# Side-chain swaps in a nanobody against a Prevotella MmcQ/YjbR protein

The target is an MmcQ/YjbR family DNA-binding protein from Prevotella.

Target sequence: MNIEDFRNHCLSLKEVSEEMHFDKSKNDYDHNILVFSIGNKWFCLVNIEVFYCCILKSSPDVSADLQAEYDAVRPAYHMNHRHWISVFFNQDMPDSHIIEHVDEAYHRVLSSLPKYECHKLV

Starting nanobody, numbered sequentially rather than by an antibody scheme: QLQLVESGGGLVQAGGSLRLSCTASGSTYVMGWFRQGPGKEREFVAYIFWDDGNAYYADSVKGRFTISRDNAKNTLYLQMNSLKSEDTAVYYCAASPPEHPLAVVWGKGTRVTVSS

Predicted complex (target, then binder):
Amino acid sequence: MNIEDFRNHCLSLKEVSEEMHFDKSKNDYDHNILVFSIGNKWFCLVNIEVFYCCILKSSPDVSADLQAEYDAVRPAYHMNHRHWISVFFNQDMPDSHIIEHVDEAYHRVLSSLPKYECHKLV
Amino acid sequence: QLQLVESGGGLVQAGGSLRLSCTASGSTYVMGWFRQGPGKEREFVAYIFWDDGNAYYADSVKGRFTISRDNAKNTLYLQMNSLKSEDTAVYYCAASPPEHPLAVVWGKGTRVTVSS
Repeated sequence: MNIEDFRNHCLSLKEVSEEMHFDKSKNDYDHNILVFSIGNKWFCLVNIEVFYCCILKSSPDVSADLQAEYDAVRPAYHMNHRHWISVFFNQDMPDSHIIEHVDEAYHRVLSSLPKYECHKLV
Repeated sequence: QLQLVESGGGLVQAGGSLRLSCTASGSTYVMGWFRQGPGKEREFVAYIFWDDGNAYYADSVKGRFTISRDNAKNTLYLQMNSLKSEDTAVYYCAASPPEHPLAVVWGKGTRVTVSS
């Protein structure tokens, strides 16, 4: 799986927006970070220059289970690591499982939207 | 600002060995090696997590290359054994600082040429 396949999958989900949220930051570190969101809530972050990991919205139980099961799954530093995970590509988690957890992250954020936001998406 | 300095590239005969080094000017979360062969896209070679030393390899180098770290010297290594002509590339050190785990900082690269 390459960055274009990953990006296209995220954009195939209903009402997903993408944004280079950090491109105006005062340091150069975050210029290449693409954020996927629904209803102004983030569910996935990825570096478009170097496709080596992503950060996904999660939950405390799922985060703990995945980190125990996969070396590819790590705490998402600078995020609430109970609710966010880093997933490294080309490691012990298959691409199909990574995509399943992208979909899970999307649906987790979708279910957390205010009812009027959910109505717009249906 | 995190800076990376590579060394150890050179000309070597097929079947030979080289060791690449990369010294970081500051703390890192993950460090690794990428390479770009003639007329090819840049490709992943290996990562190492700085805290626990867990390492991951591309299939094309698994069993021949070893990534390692020396925490005291803040230095990443790539031991390349059983070199093949297809390993000819510019090798780039890469690192993510802990404060910006998705960001990648690059070294200038070191050239490896494997003659047949």

All structures and binding effects described here come from computation, not measurement.

## Trial 1: p.Tyr29Lys + p.Val104Ile

The predicted binding call for p.Tyr29Lys + p.Val104Ile is a loss, so the starting design remains the baseline. Binder Tyr29 lies against target Tyr77 and Phe88, whereas lysine keeps only the former. Binder Ile104, like valine, meets target Val50 and Tyr52.

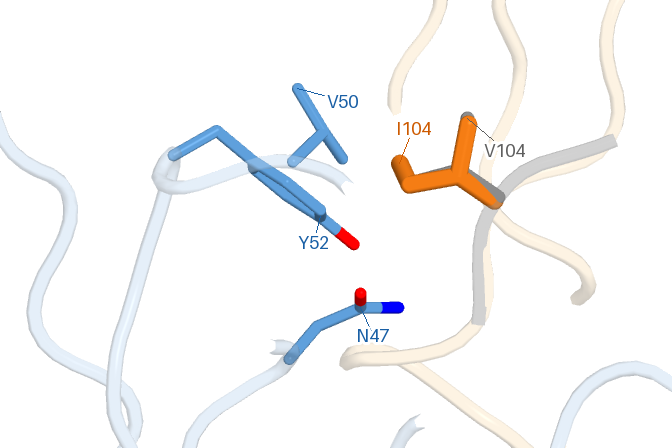
The p.Val104Ile swap beside target Asn47, Val50 and Tyr52, with the old side chain gray, the new one orange and target residues blue. Each close-up shows one of several predicted models, with close polar atoms joined by dashes; the text counts only contacts that most of the models share.

## Trial 2: p.Tyr29Phe + p.His100Arg + p.Ala103Thr

If we introduce p.Tyr29Phe + p.His100Arg + p.Ala103Thr, we expect looser binding. Binder Phe29 keeps its aromatic partners. Binder residue 100 exchanges contacts with target Tyr29 and Asp30 for a hydrogen bond to target Asn27, while binder Thr103 bonds to the aspartate instead. The baseline stands.

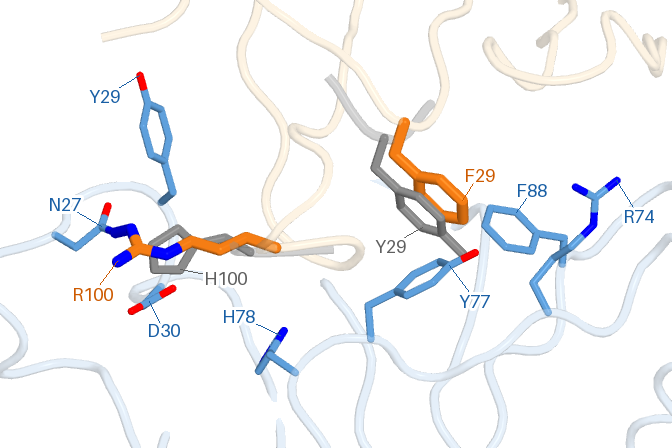
The p.Tyr29Phe + p.His100Arg swaps with target Asn27, Tyr29, Asp30, Tyr77 and Phe88.

## Trial 3: p.Tyr47Arg + p.Tyr56Phe + p.Pro97Glu

The p.Tyr47Arg + p.Tyr56Phe + p.Pro97Glu form is predicted to perform on a par with the baseline and is not kept. Binder Arg47 hydrogen-bonds to the target's Gln91 and Phe89 backbone, and binder Glu97 to target Tyr29. Lost bonds to target Asp71 and Tyr52 may offset these additions.

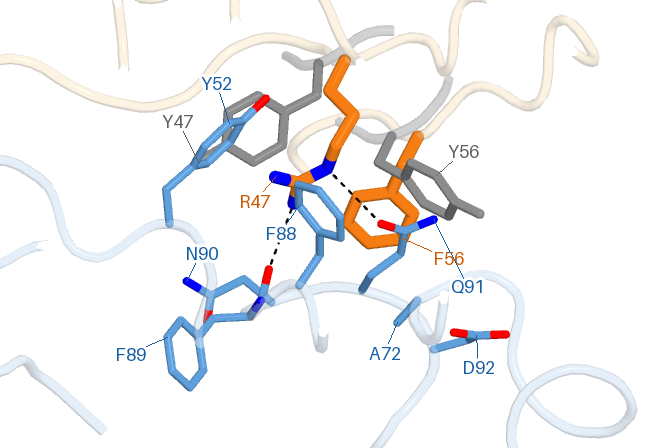
The p.Tyr47Arg + p.Tyr56Phe swaps with target Tyr52, Phe88, Phe89, Asn90 and Gln91.

## Trial 4: p.Glu99Thr + p.Pro101Ile + p.Ala103Lys

As modelled, p.Glu99Thr + p.Pro101Ile + p.Ala103Lys leaves affinity about the same, and the baseline stands. Binder Ile101 reaches target Ile55, Ala76 and His78, while binder Thr99 only grazes that histidine. Binder Lys103 forms salt bridges with target Asp23 and Asp30, perhaps countered by repulsion from target Lys26.

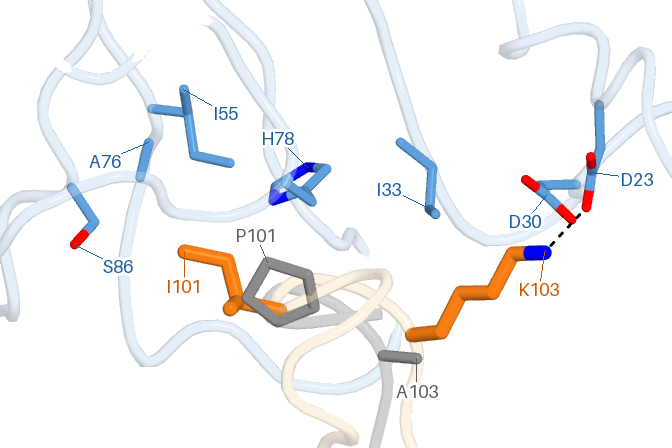
The p.Pro101Ile + p.Ala103Lys swaps with target Asp23, Asp30, Ile55 and His78.

## Trial 5: p.Tyr29Lys

The computed call for p.Tyr29Lys alone is a large loss, and the swap is dropped. No reliable pose emerges. This baseline probably depends on the binder's ring resting against target Tyr77 and Phe88.

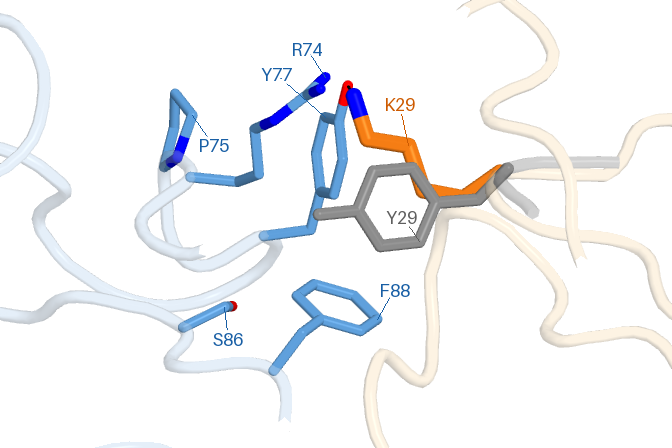
The p.Tyr29Lys swap with target Arg74, Tyr77 and Phe88.

## Trial 6: p.Asp52Gln + p.Asn54Thr + p.Leu102Phe

With p.Asp52Gln + p.Asn54Thr + p.Leu102Phe, we expect far looser binding and keep the baseline. The binder cannot be placed with confidence. Glutamine lacks the charge that pairs binder Asp52 with target Arg74, and phenylalanine may crowd the hydrophobic site around binder Leu102, which includes target Ile33, Leu45, Val46 and Ile55.

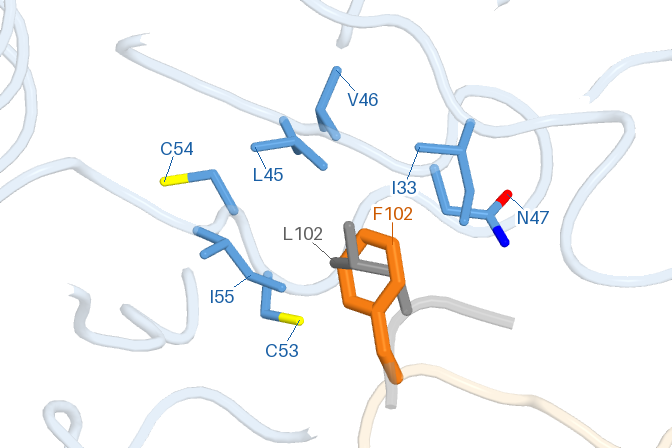
The p.Leu102Phe swap with target Ile33, Leu45, Val46 and Ile55.

## Trial 7: p.Phe49Leu + p.His100Asn + p.Val104Ile

The p.Phe49Leu + p.His100Asn + p.Val104Ile form is predicted to outperform the baseline and replaces it. Binder residue 49 keeps target Phe88 but trades target Arg74 for Gln91. Binder residue 100 moves from target Tyr29 and Asp30 to His78, while binder Ile104 keeps valine's partners. Binder Val30 and the Gly32 backbone now engage target Tyr52, suggesting a subtle reseating that cannot be assigned to one swap.

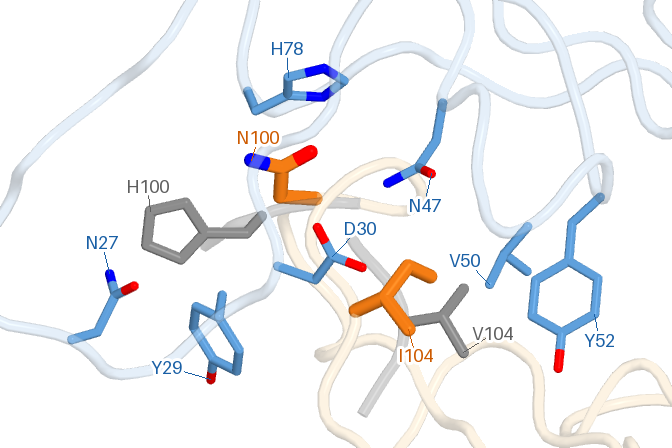
The p.His100Asn + p.Val104Ile swaps with target Tyr29, Asp30, Val50, Tyr52 and His78.

## Trial 8: p.Leu49Tyr

In the model, p.Leu49Tyr renders binding much weaker and is discarded. The ring restores contact with target Arg74, but binder Val30 leaves target Phe88, and binder Gly32 and Phe34 lose contacts with target Tyr52. Added bulk here seems to disturb the neighboring fit.

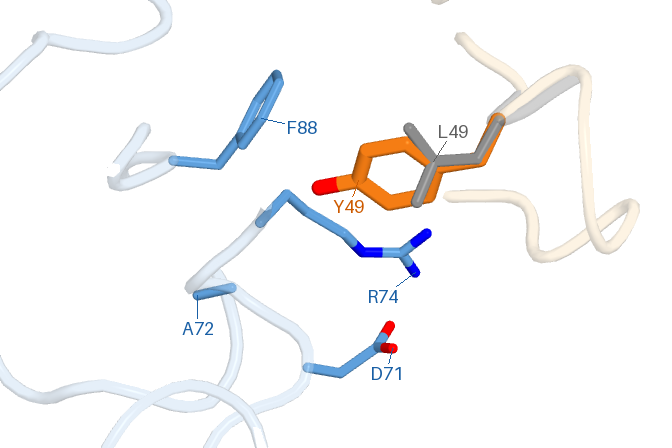
The p.Leu49Tyr swap near target Asp71, Arg74 and Phe88, with the old binder laid onto the new pose.

## Trial 9: p.Tyr29Val + p.Tyr47Ser + p.Tyr56His

The predicted call for p.Tyr29Val + p.Tyr47Ser + p.Tyr56His is a large loss, so none is kept. The binder's tyrosines together cover target Tyr52, Arg74 and Phe88 through Gln91. Smaller side chains plausibly leave this surface unsupported, although the new pose is uncertain.

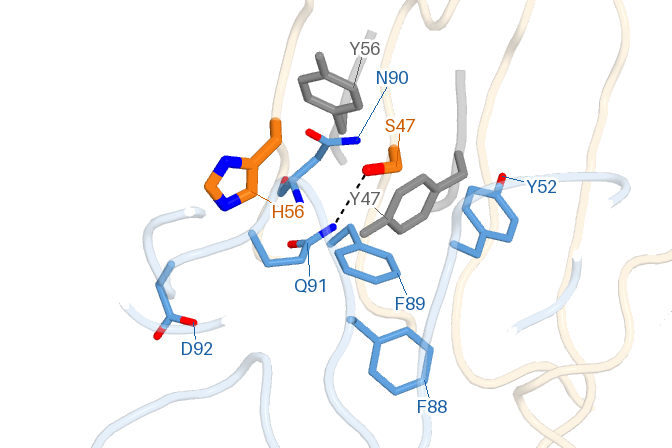
The p.Tyr47Ser + p.Tyr56His swaps with target Tyr52, Phe89, Asn90 and Gln91.

## Trial 10: p.Met31Trp + p.Leu49Trp + p.Pro101Leu

If we introduce p.Met31Trp + p.Leu49Trp + p.Pro101Leu, modelled binding is far looser. In the baseline, which stays, binder Met31 grazes target Tyr52, binder Leu49 meets target Phe88 and Gln91, and binder Pro101 meets target Cys53. Every swap adds bulk, so crowding is plausible, but no dependable structure confirms it.

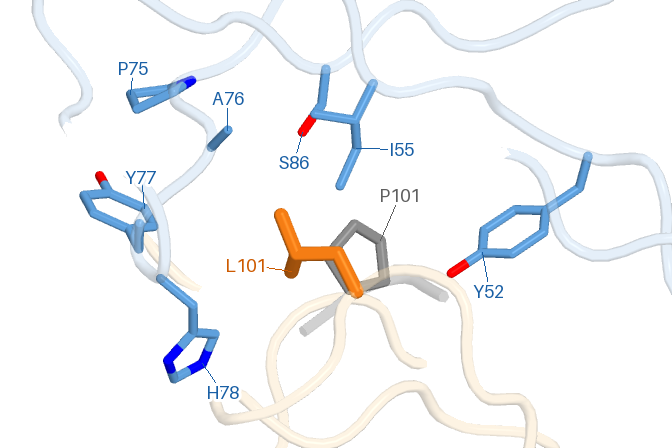
The p.Pro101Leu swap with target Tyr52, Ile55, Tyr77 and His78.

## Trial 11: p.Ala55Ser

The p.Ala55Ser form is computed to perform better than the baseline and is carried forward. Alanine and serine both only brush target Gln91, so the contacts do not explain the gain.

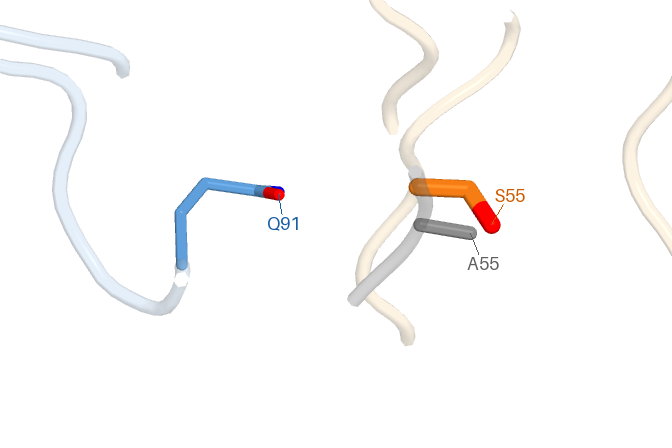
The p.Ala55Ser swap with target Gln91.

## Trial 12: p.Val30Ile + p.Ser96Thr + p.Asn100Leu

Here p.Val30Ile + p.Ser96Thr + p.Asn100Leu renders predicted binding much weaker, and the baseline holds. Binder Val30 sits against target Tyr52 and Phe88, binder Asn100 touches target His78, and binder Ser96 has no consistent partner. Without a trustworthy pose for the variant, the cause remains open.

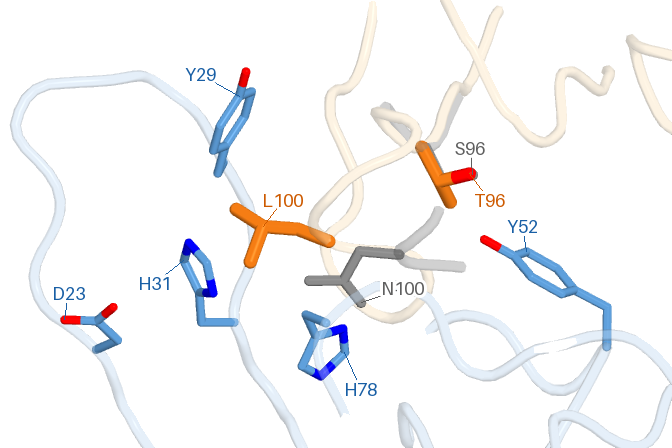
The p.Ser96Thr + p.Asn100Leu swaps with target Tyr29, Tyr52 and His78.

## Trial 13: p.Tyr47Ile

The computed call for p.Tyr47Ile is a large loss, and tyrosine stays. Its ring contacts target Tyr52 and Phe88, and it hydrogen-bonds to the target's Gln91 and Phe89 backbone. Isoleucine yields no reliable pose, probably because it lacks both the reach and a polar tip.

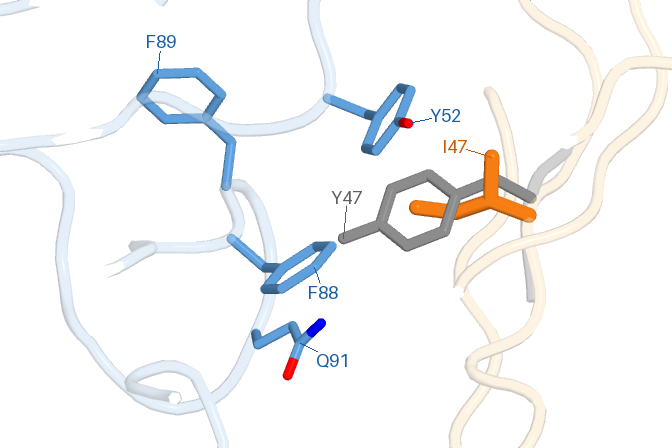
The p.Tyr47Ile swap with target Tyr52, Phe88, Phe89 and Gln91.

## Trial 14: p.Val30Ile + p.Leu49Phe + p.Ile104Val

With p.Val30Ile + p.Leu49Phe + p.Ile104Val, we expect far looser binding and retain the baseline. Binder Ile30 keeps valine's partners, but binder Phe49 regains target Arg74, and target Tyr52 loses both binder residue 104 and its bond to binder Gly32. The resemblance to trial 8 implicates the ring at position 49 without isolating it.

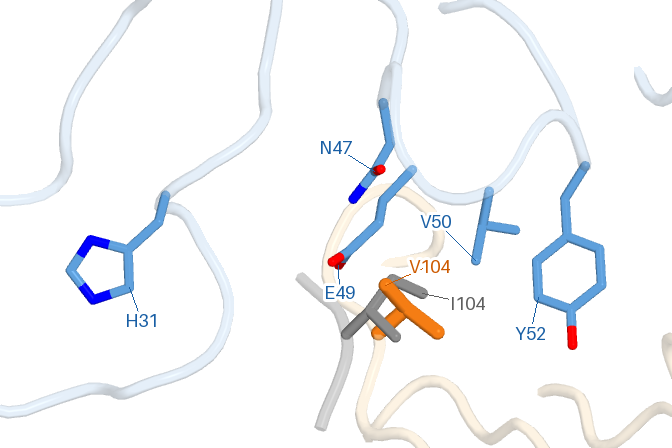
The p.Ile104Val swap with target Asn47, Val50 and Tyr52.

## Trial 15: p.Pro101Val

The p.Pro101Val form is predicted to perform worse than the baseline and is dropped. Both side chains contact target Cys53 and Phe88, but binder Glu99 loses a backbone hydrogen bond to target His78. Proline's rigidity may help shape the loop in this baseline.

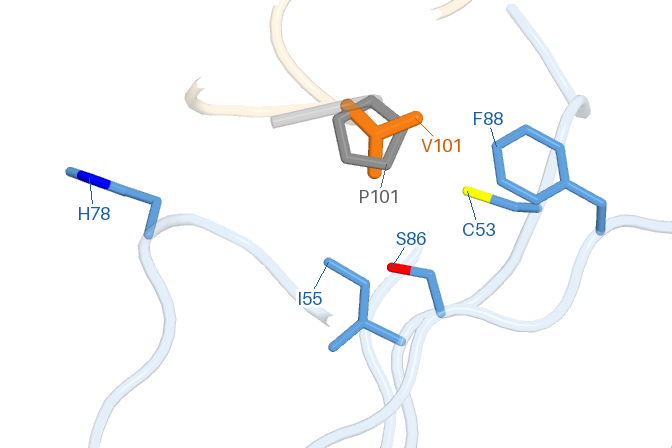
The p.Pro101Val swap with target Cys53, His78 and Phe88.

## Trial 16: p.Val30Leu + p.Asp52Pro + p.Leu102Tyr

As modelled, p.Val30Leu + p.Asp52Pro + p.Leu102Tyr sharply lowers affinity, and the baseline stands. Binder Leu30 keeps valine's partners, while binder Pro52 replaces the salt bridge to target Arg74 with a backbone hydrogen bond. Binder residue 102 loses target Ile33, Leu45 and Val46, suggesting that tyrosine fits this aliphatic site poorly.

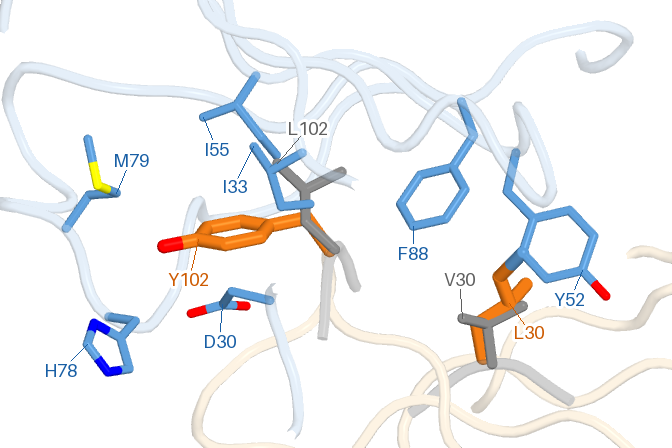
The p.Val30Leu + p.Leu102Tyr swaps with target Ile33, Tyr52, Ile55 and Phe88.

## Trial 17: p.Tyr29Lys + p.Pro97Thr

The predicted call for p.Tyr29Lys + p.Pro97Thr is a gain, and both swaps enter the baseline. Binder residue 29 gives up target Phe88 and has no stable partner, while binder Thr97 meets target Tyr29, which proline no longer steadily touches. Threonine may compensate for a swap that is costly in trial 5, or the binder's ring may matter less after leaving target Tyr77 in trial 7.

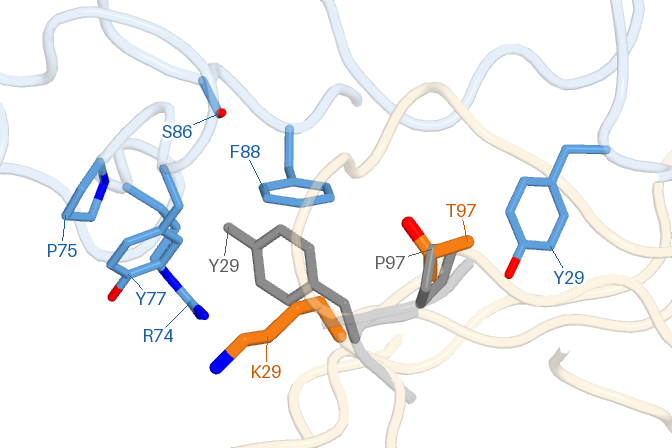
The p.Tyr29Lys + p.Pro97Thr swaps with target Tyr29, Tyr77 and Phe88.

## Trial 18: p.Tyr56Asn

If we introduce p.Tyr56Asn, computed binding is far looser, so tyrosine stays. Asparagine still contacts target Asn90 and adds a hydrogen bond to its backbone, while binder Leu49 loses target Gln91. The ring may support neighboring packing, but the contacts hardly explain so large a drop.

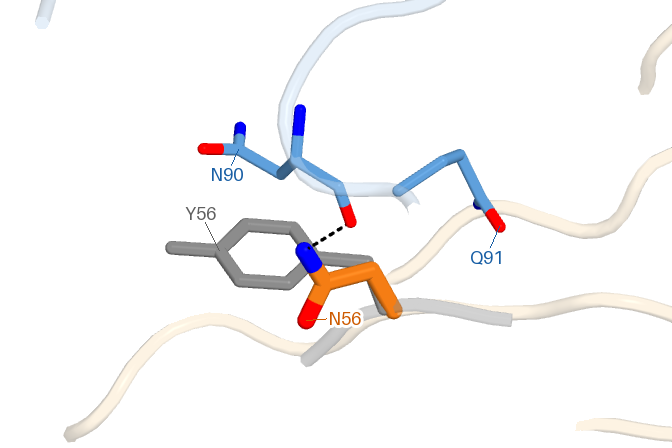
The p.Tyr56Asn swap with target Asn90 and Gln91.

## Trial 19: p.Ala94Phe

The p.Ala94Phe form is predicted to fall short of the baseline and is not kept. Phenylalanine lies against target Val50 and Tyr52, but that tyrosine loses its bonds to the binder backbone at positions 32 and 94, and its contact with binder Phe34. The new ring probably displaces it.

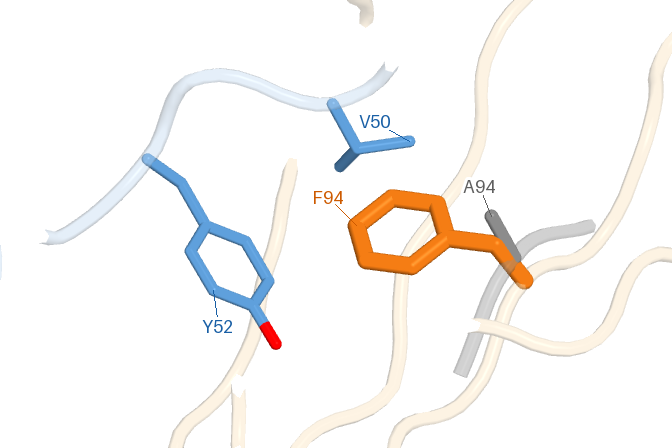
The p.Ala94Phe swap with target Val50 and Tyr52.

## p.Tyr29Lys + p.Phe49Leu + p.Ala55Ser + p.Pro97Thr + p.His100Asn + p.Val104Ile

The best design combines the swaps of trials 7, 11 and 17. It is predicted to bind far better than the start, with a confidently modelled interface.

Final sequence: QLQLVESGGGLVQAGGSLRLSCTASGSTKVMGWFRQGPGKEREFVAYILWDDGNSYYADSVKGRFTISRDNAKNTLYLQMNSLKSEDTAVYYCAASTPENPLAIVWGKGTRVTVSS

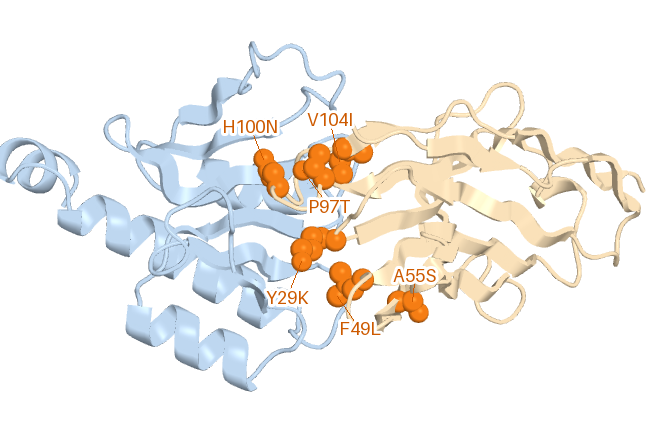
The whole final complex, with the target pale blue, the binder pale orange and side chains that differ from the start as orange spheres.

## What the predictions favor

The predictions favor aliphatic side chains of moderate size against the target's hydrophobic strands. Binder Leu102 sits among target Ile33, Leu45, Val46, Cys53 and Ile55, with binder Pro101 alongside. Binder Val30 and Leu49 cover target Phe88. Target Tyr52 is enclosed by binder Val30, Phe34, Tyr47 and Ile104, and bonds to the binder backbone at the small residues Gly32 and Ala94.

Around this core, binder position 47 appears to need a long side chain that can hydrogen-bond to target Phe89 and Gln91: tyrosine, or possibly arginine. Binder position 56 favors a ring beside target Asn90, and binder Asp52 supplies a salt bridge to target Arg74. Serine is preferred to alanine at binder position 55, for unclear reasons.

The predictions disfavor aromatic rings at binder positions 49 and 94, smaller replacements for binder Tyr47 and Tyr56, and valine for binder Pro101. Rings at binder position 102 and removal of the binder's Asp52 charge also look unfavorable, though both are tested only in combination. Binder position 29 depends on context, so a swap disfavored on one baseline can merit retesting on another.